Interviewer: The target is tubulin-specific chaperone A from Trypanosomatidae: MSDSTEPTNRFASNLRQTEAPNEKTLRIKVSSLKRTIKDLEFAKREVEREQQRLEGYRQNDSDRVSQQAKVLDEAKMMVPDSVNRIMASLKDLSSYLEKEGSTVSNEELLELARAAISDGQAAVA

The starting design is an 88-residue minibinder: SSESSELSDEELEIIANEAEEILELGEKPPISRKFFRKARKFLRKLEKLLQKNPDNEEIQEALDNIFYALEKALEKAEEEEKKKEKKQ

In silico complex, binder last:
């Protein structure tokens, strides 16, 4: 994606694409869960940034206070939305493991999945 | 309609170009609210496309790259706000 429109065509590239379909599906669900956790982190940091900006505008009697308050409200709404996405991804990954986990022989991938679930549960606690 | 919902080469090129434009916005200080809005909107688009094309590596890579850029852009924005606070 970044500077190449295709995977590196060097000799060792793409070896991971030979994973079994059930293992590839599990890896995708793990990655999706990790992204939702990151999104929550981003949403919380953005709220902090917009709160600080609002406070600065208030201290300076800025004309921007009313507009910035609305920006902050919008940022705050992203937090519960992100939590809901983590919970949905947690359910999706956990259900997949329950149904198909015994068919996965890649123990490292199973450990990654369990770690991601633990991280997601902690993030929404 | 097709179950695979394959994206054409042209569609993939458009996605790659949009991702690159967003990544460039995130690398240039000062980091703008435009970058954050565009990145989030694009991420939602990519997640929908991934649901239709679950094995598409370009969509997955774009998602990973945009999330990484978001993290770095937040770090840069916080550093810029620190510098402004020091000068005041």
């Amino acid at each position: 994606m970044s500077d190449s429109t295709e995977p590196t065509n060097r000799f060792a590239s793409n070896l991971r694409q030979t994973e079994a379909p059930n293992e590839k599906t599990l890896r995708i669900k793990v990655s999706s869960l990790k992204r939702t956790i990151k999104d929550l982190e981003f949403a919380k940091r953005e709220v902090e940034r917009e709160q600080q900006r609002l406070e600065g505008y208030r201290q300076n009697d800025s004309d921007r206070v009313s507009q910035q308050a609305k920006v902050l409200d919008e940022a705050k709404m992203m937090v519960p939305d992100s939590v809901n996405r983590i919970m949905a991804s947690l359910k999706d990954l956990s259900s997949y493991l329950e149904k198909e986990g015994s068919t996965v022989s890649n123990e490292e991938l199973l450990e990654l999945a369990r770690a991601a679930i633990s991280d997601g549960q902690a993030a929404v606690a | 309609s097709s179950e695979s919902s394959e994206l054409s080469d042209e569609e993939l090129e458009i996605i790659a170009n949009e991702a690159e434009e967003i990544l460039e916005l995130g690398e240039k200080p000062p980091i703008s609210r435009k970058f954050f809005r565009k990145a989030r909107k694009f991420l939602r688009k990519l997640e929908k496309l991934l649901q239709k094309n679950p094995d598409n590596e370009e969509i997955q890579e774009a998602l990973d790259n945009i999330f990484y850029a978001l993290e770095k852009a937040l770090e840069k924005a916080e550093e810029e706000e620190k510098k402004k606070e020091k000068k005041q």

Where do they meet?

Designer: Binder helices 2 and 3 lie against a helical face of the target, where F42 sits among charged residues such as R35, K38, E46 and R49. The structures and every effect on binding are computational predictions, not measurements. Each step is compared with the parent sequence, the best design so far.

Interviewer: So if I introduce E57F/F67R in helix 3, does predicted binding go down?

Designer: Yes, it drops, and the variant cannot be placed reliably. Binder E57 has no stable contact, but F67 rests against target R35, K38 and F42. Arginine there would bring positive charge to a basic patch, a plausible cause, though either substitution could contribute.

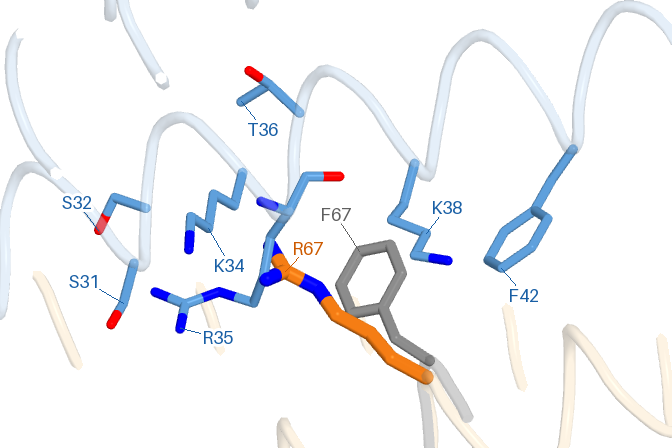
F67R, overlaid on the earlier pose near target R35, K38 and F42, with the old side chain gray, the new one orange and target residues blue. Only one of the repeated predictions is pictured each time, with dashes for its possible hydrogen bonds; the text goes by what most predictions agree on, which may be fewer bonds.

Interviewer: With E20K/E58Y, would the binder be expected to hold the target more firmly?

Designer: No, about as firmly as before. Neither position, in helices 1 and 3 respectively, engages the target consistently before or after, which probably explains the tolerance. The parent sequence stays.

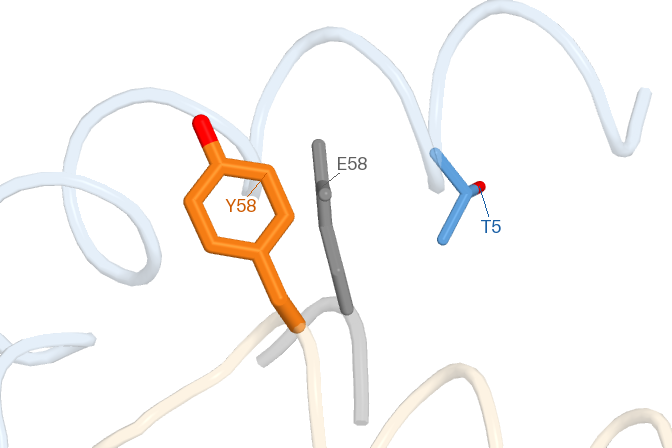
E58Y, shown with target T5.

Interviewer: Does R33E/D55M cost us any predicted binding?

Designer: No, it gains, and becomes the parent sequence. In helix 2, R33 pairs with target E50 near the like-charged R53; E33 pairs with R49 instead, resting against R53 but near E50. In the loop, M55 settles against target K24, which D55 only grazes. The binder also shifts, bringing its R40 against target A43 and breaking the salt bridge from its E81 to R49, so the credit cannot be assigned.

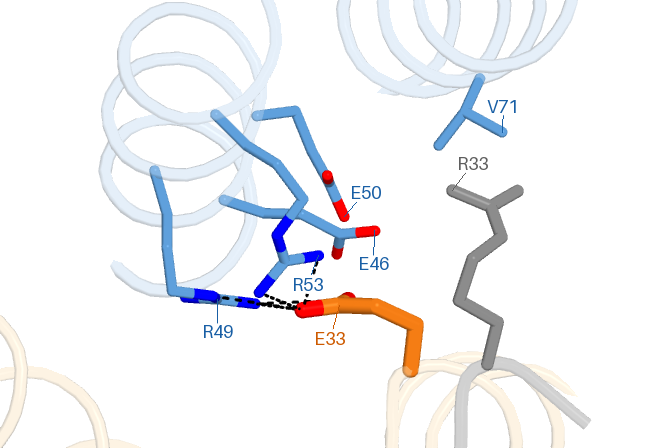
R33E, with target R49, E50 and R53.

Interviewer: Would the E57Y/E81Q variant bind weaker than the parent sequence, or stronger?

Designer: Much weaker, most likely, with no dependable binding mode predicted. Binder E57 now forms a salt bridge with target R16, while E81 only brushes R49 and Q52. Both substitutions remove negative charge near arginines, which may be the trouble.

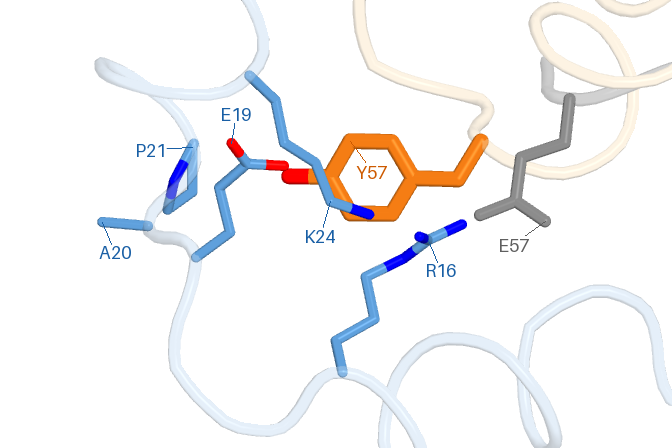
E57Y, overlaid on the earlier pose near target R16 and K24.

Interviewer: How does R40H/E57D affect the computed favourability of binding?

Designer: It goes down, and the docking becomes uncertain. Binder R40, in helix 2, bridges to target D39 and E46 and touches A43. Histidine is shorter and mostly neutral, so it probably cannot do that job. Aspartate at 57 keeps the charge but has less reach toward target R16.

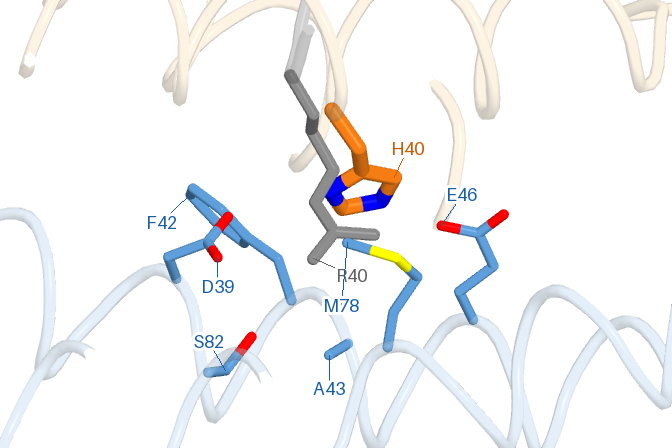
R40H, overlaid on the earlier pose near target D39, A43 and E46.

Interviewer: If I introduce L63A/L74M in helix 3, does predicted binding fall?

Designer: No, it goes up, and both are carried forward. A63 only skims target R35, where leucine lay against it, and M74 keeps leucine's contacts with F42 and R45. Binder E47 gains contact with target S32, while binder F36 and M55 leave R49 and K24. A smaller residue and a more flexible one may let the helix seat better, but their effects are not separated.

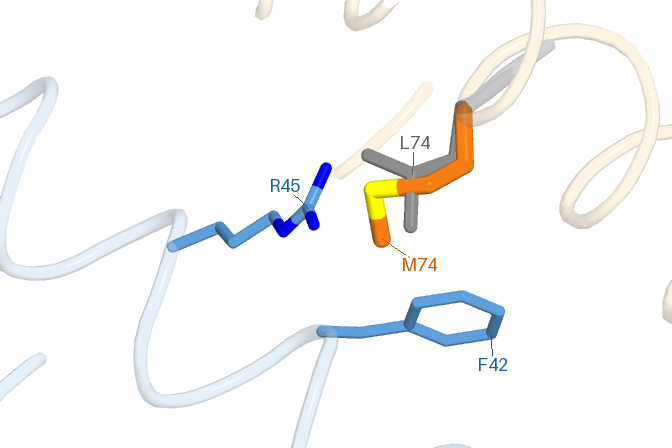
L74M with target F42 and R45, the old binder overlaid on the new pose.

Interviewer: Would F36K/R44Y in helix 2 give a firmer modelled hold?

Designer: No, a looser one. F36 hardly reaches target R49; K36 gains a salt bridge with E46 but puts positive charge beside R49. Y44 keeps arginine's contact with target R85 and loses M78. Those drawbacks may outweigh the new salt bridge.

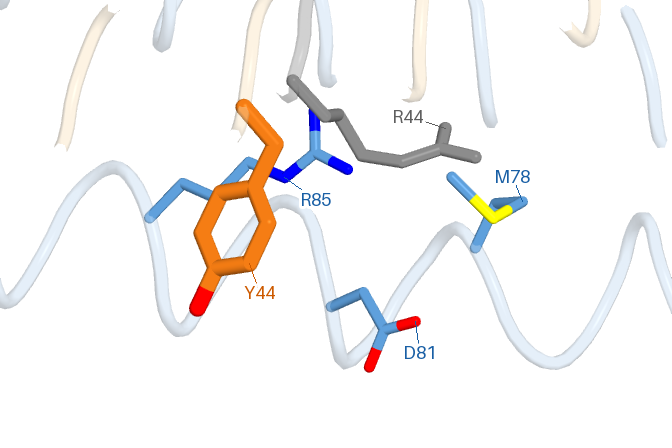
R44Y, with target M78, D81 and R85.

Interviewer: Does E33R/M55D cost anything in predicted binding?

Designer: No, it gains, giving a new parent sequence. R33 trades glutamate's salt bridge with target R49 for one with E50, lies along R53 despite their like charges, and hydrogen bonds to Q68. D55 gives up methionine's contact with target P21 and only grazes K24, T25 and I28. This undoes an earlier favourable step, but with A63 and M74 now present, so the preference seems to depend on context.

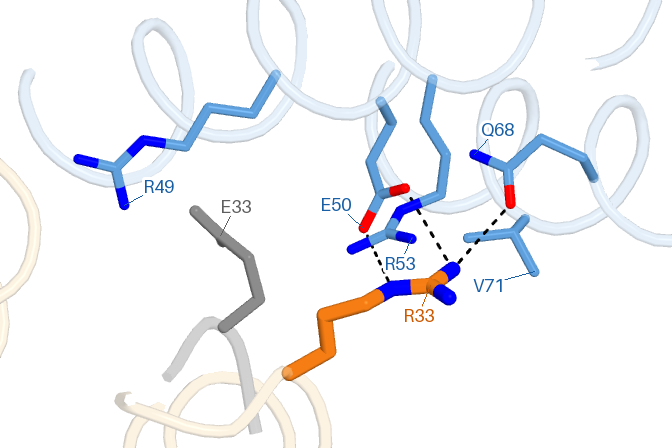
E33R, with target E50, R53 and Q68.

Interviewer: Would L70Q/E71R bind weaker or stronger?

Designer: Far weaker, most likely, and the prediction settles on no trustworthy arrangement. Both original helix 3 residues touch target F42. Glutamine makes a hydrophobic contact polar, and arginine adds positive charge near target K38; either could be harmful.

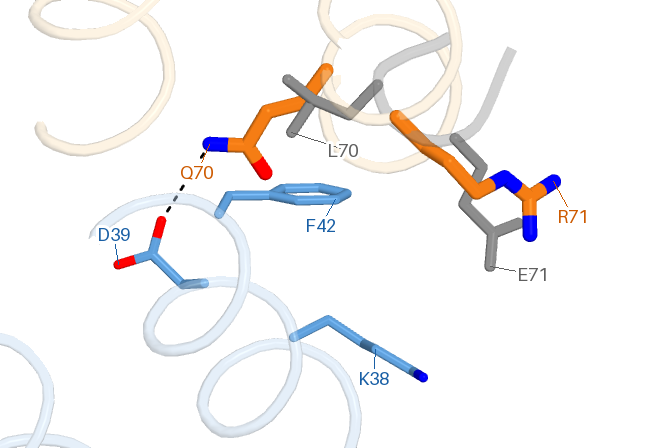
L70Q/E71R, with target K38, D39 and F42.

Interviewer: How is the computed favourability of binding affected by E71L?

Designer: It goes up, and L71 joins the parent sequence. Binder E71 lies against target F42, no longer making its original salt bridge with K38. Leucine contacts both, and probably suits the aromatic ring and lysine's hydrocarbon stem better. Here the gain belongs to a single substitution.

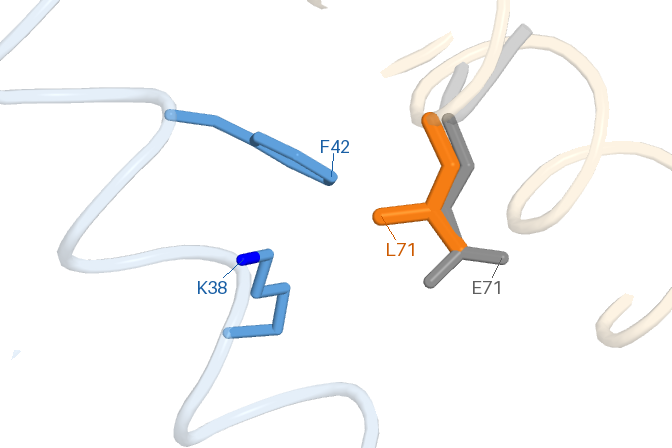
E71L, with target K38 and F42.

Interviewer: So if I introduce E47N in helix 2, does predicted binding go down?

Designer: Yes, sharply. Glutamate hydrogen bonds to target S32 and forms a salt bridge with R35. The shorter, neutral asparagine keeps only a hydrogen bond to R35, and binder R44 and E57 lose their contacts with target M78 and K24. Both charge and reach appear to matter.

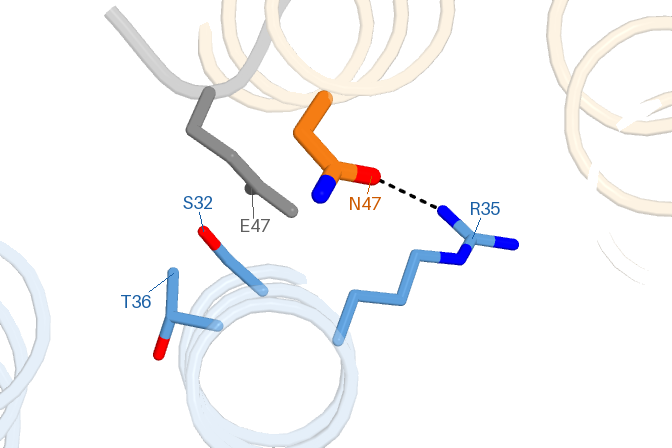
E47N, with target S32, R35 and T36.

Interviewer: With P54I/F67Y, would the modelled hold be firmer?

Designer: No, much less firm. Loop residue 54 moves from target T25 to I28. Y67 hydrogen bonds to target D39 and the R35 backbone but loses phenylalanine's contacts with K38 and F42. The binder repositions, and its R40, E47 and L50 lose contacts with target D39, S32 and I28. The hydroxyl may pull the ring out of place, though losing the rigid proline could also matter.

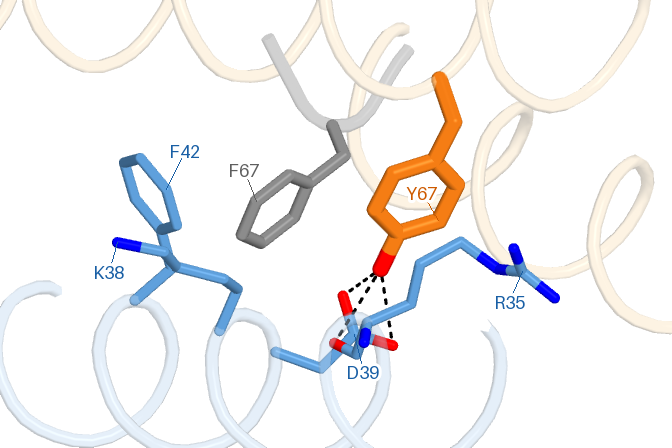
F67Y, with target R35, K38, D39 and F42.

Interviewer: Does Q60N in helix 3 cost us predicted binding?

Designer: No cost; binding holds. Either amide touches target I28 and hydrogen bonds to R35, so the shorter one seems sufficient. The backbone of binder D55 gains a hydrogen bond to target K24 without clear benefit, and the parent sequence keeps Q60.

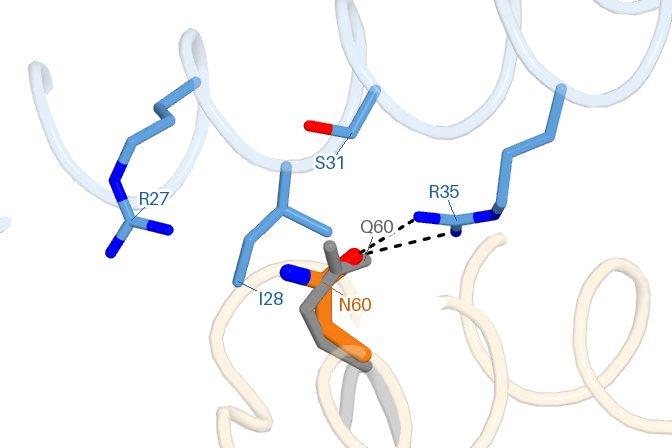
Q60N, with target I28 and R35.

Interviewer: Would the L70M variant be weaker or stronger?

Designer: Much weaker, most likely. Methionine still touches target F42, so the local contact does not explain it. Farther off, binder L50, P54 and E57 come away from target I28, T25 and K24. Leucine's branched shape may help set the angle of the whole binder.

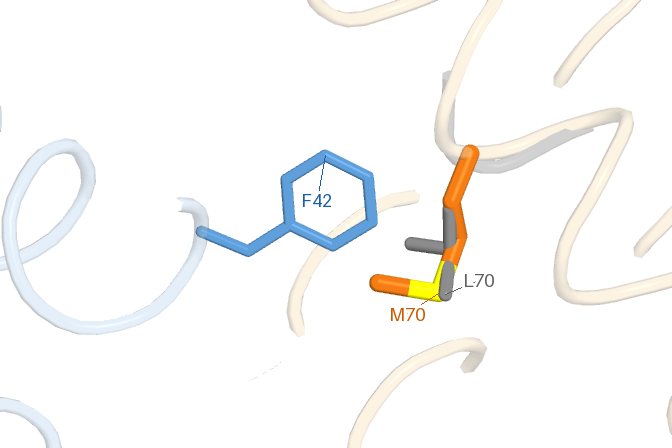
L70M, with target F42.

Interviewer: What does E47N/D55M do to the computed favourability of binding?

Designer: It goes down steeply. N47 leaves target S32 and R35 for R85, while M55 presses against T25 and I28, which aspartate only skims. The binder moves: its Q60 and M74 reach target S32 and E46, but its R40 loses D39, F42 and A43. Since E47N alone is also costly, it is the likely cause, and M55 does not rescue it.

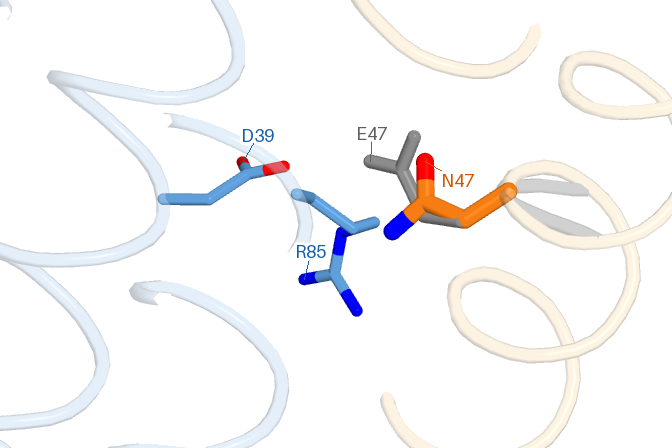
E47N with target D39 and R85, the old binder overlaid on the new pose.

Interviewer: If I introduce E3D/F67V, does predicted binding drop?

Designer: Yes, heavily. Binder position 3, near the N-terminus, has no lasting target contact either way. V67 still touches target R35 and K38 but no longer F42, suggesting it is too small. Binder E47 also loses target S32, and new contacts, such as binder F36 with target F42, do not compensate.

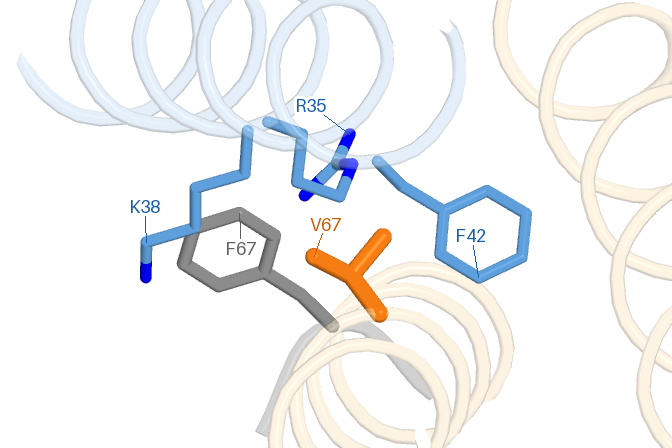
F67V, with target R35, K38 and F42.

Interviewer: Would E75S be expected to make the binder hold more firmly?

Designer: No, about as firmly as before. Although it is in helix 3, neither side chain makes a stable contact with the target. The parent sequence keeps E75.

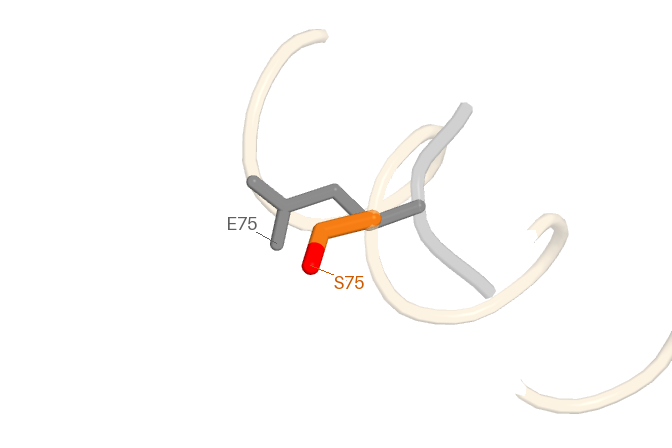
E75S, with no target residue close enough to draw.

Interviewer: Does R33Q/P54E cost anything in predicted binding?

Designer: Yes, a great deal. Q33 hydrogen bonds to target R53 but gives up E50 and Q68, and E54 loses proline's contact with T25. The binder slides, its R40 leaving target D39, F42 and A43, while helix 1 meets target N9, R10 and F11. Either substitution might be releasing an end of the interface.

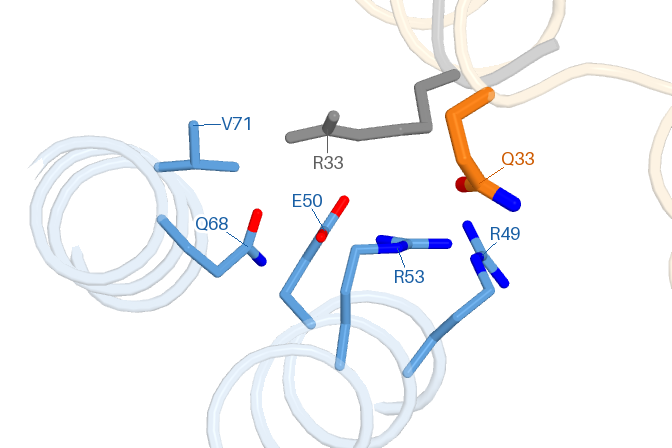
R33Q, with target E50, R53 and Q68.

Interviewer: Which design comes out best overall?

Designer: The one carrying L63A/E71L/L74M, predicted to bind far better than the start, with a confidently modelled interface: SSESSELSDEELEIIANEAEEILELGEKPPISRKFFRKARKFLRKLEKLLQKNPDNEEIQEAADNIFYALLKAMEKAEEEEKKKEKKQ

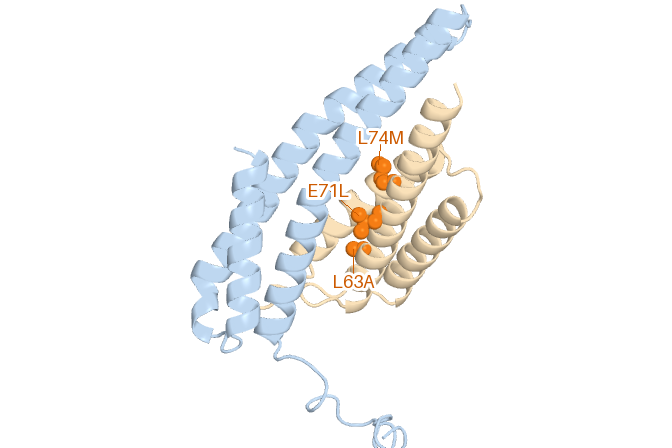
The final complex, target pale blue and binder pale orange, with side chains that differ from the start as orange spheres.

Interviewer: What does this target want from a binder?

Designer: The predictions favor a hydrophobic cluster around target F42, made of binder F67, L70, L71 and M74. Shape matters as well as greasiness: leucine beats glutamate at 71 and methionine at 70, and every variant replacing F67 fares worse, though each carries another substitution.

Around target R35, they favor a long acidic side chain at binder 47, also reaching S32, with D64 supplying further negative charge, an amide at 60 and, alongside M74, a small residue at 63. Binder R40 meets target D39, R33 meets E50 and Q68, and E78 and E81 meet R45. At the other end, binder L50, P54 and E57 rest on target I28, T25 and K24.

They argue against asparagine at 47 and methionine at 70, and, less directly, against replacing R40, P54 or E57, shrinking the ring at 67, or adding polar groups or positive charge beside target F42. Binder positions 20, 58 and 75 appear tolerant. Above all, the predictions disfavor a new hydrogen bond or salt bridge that comes at the price of the surrounding packing.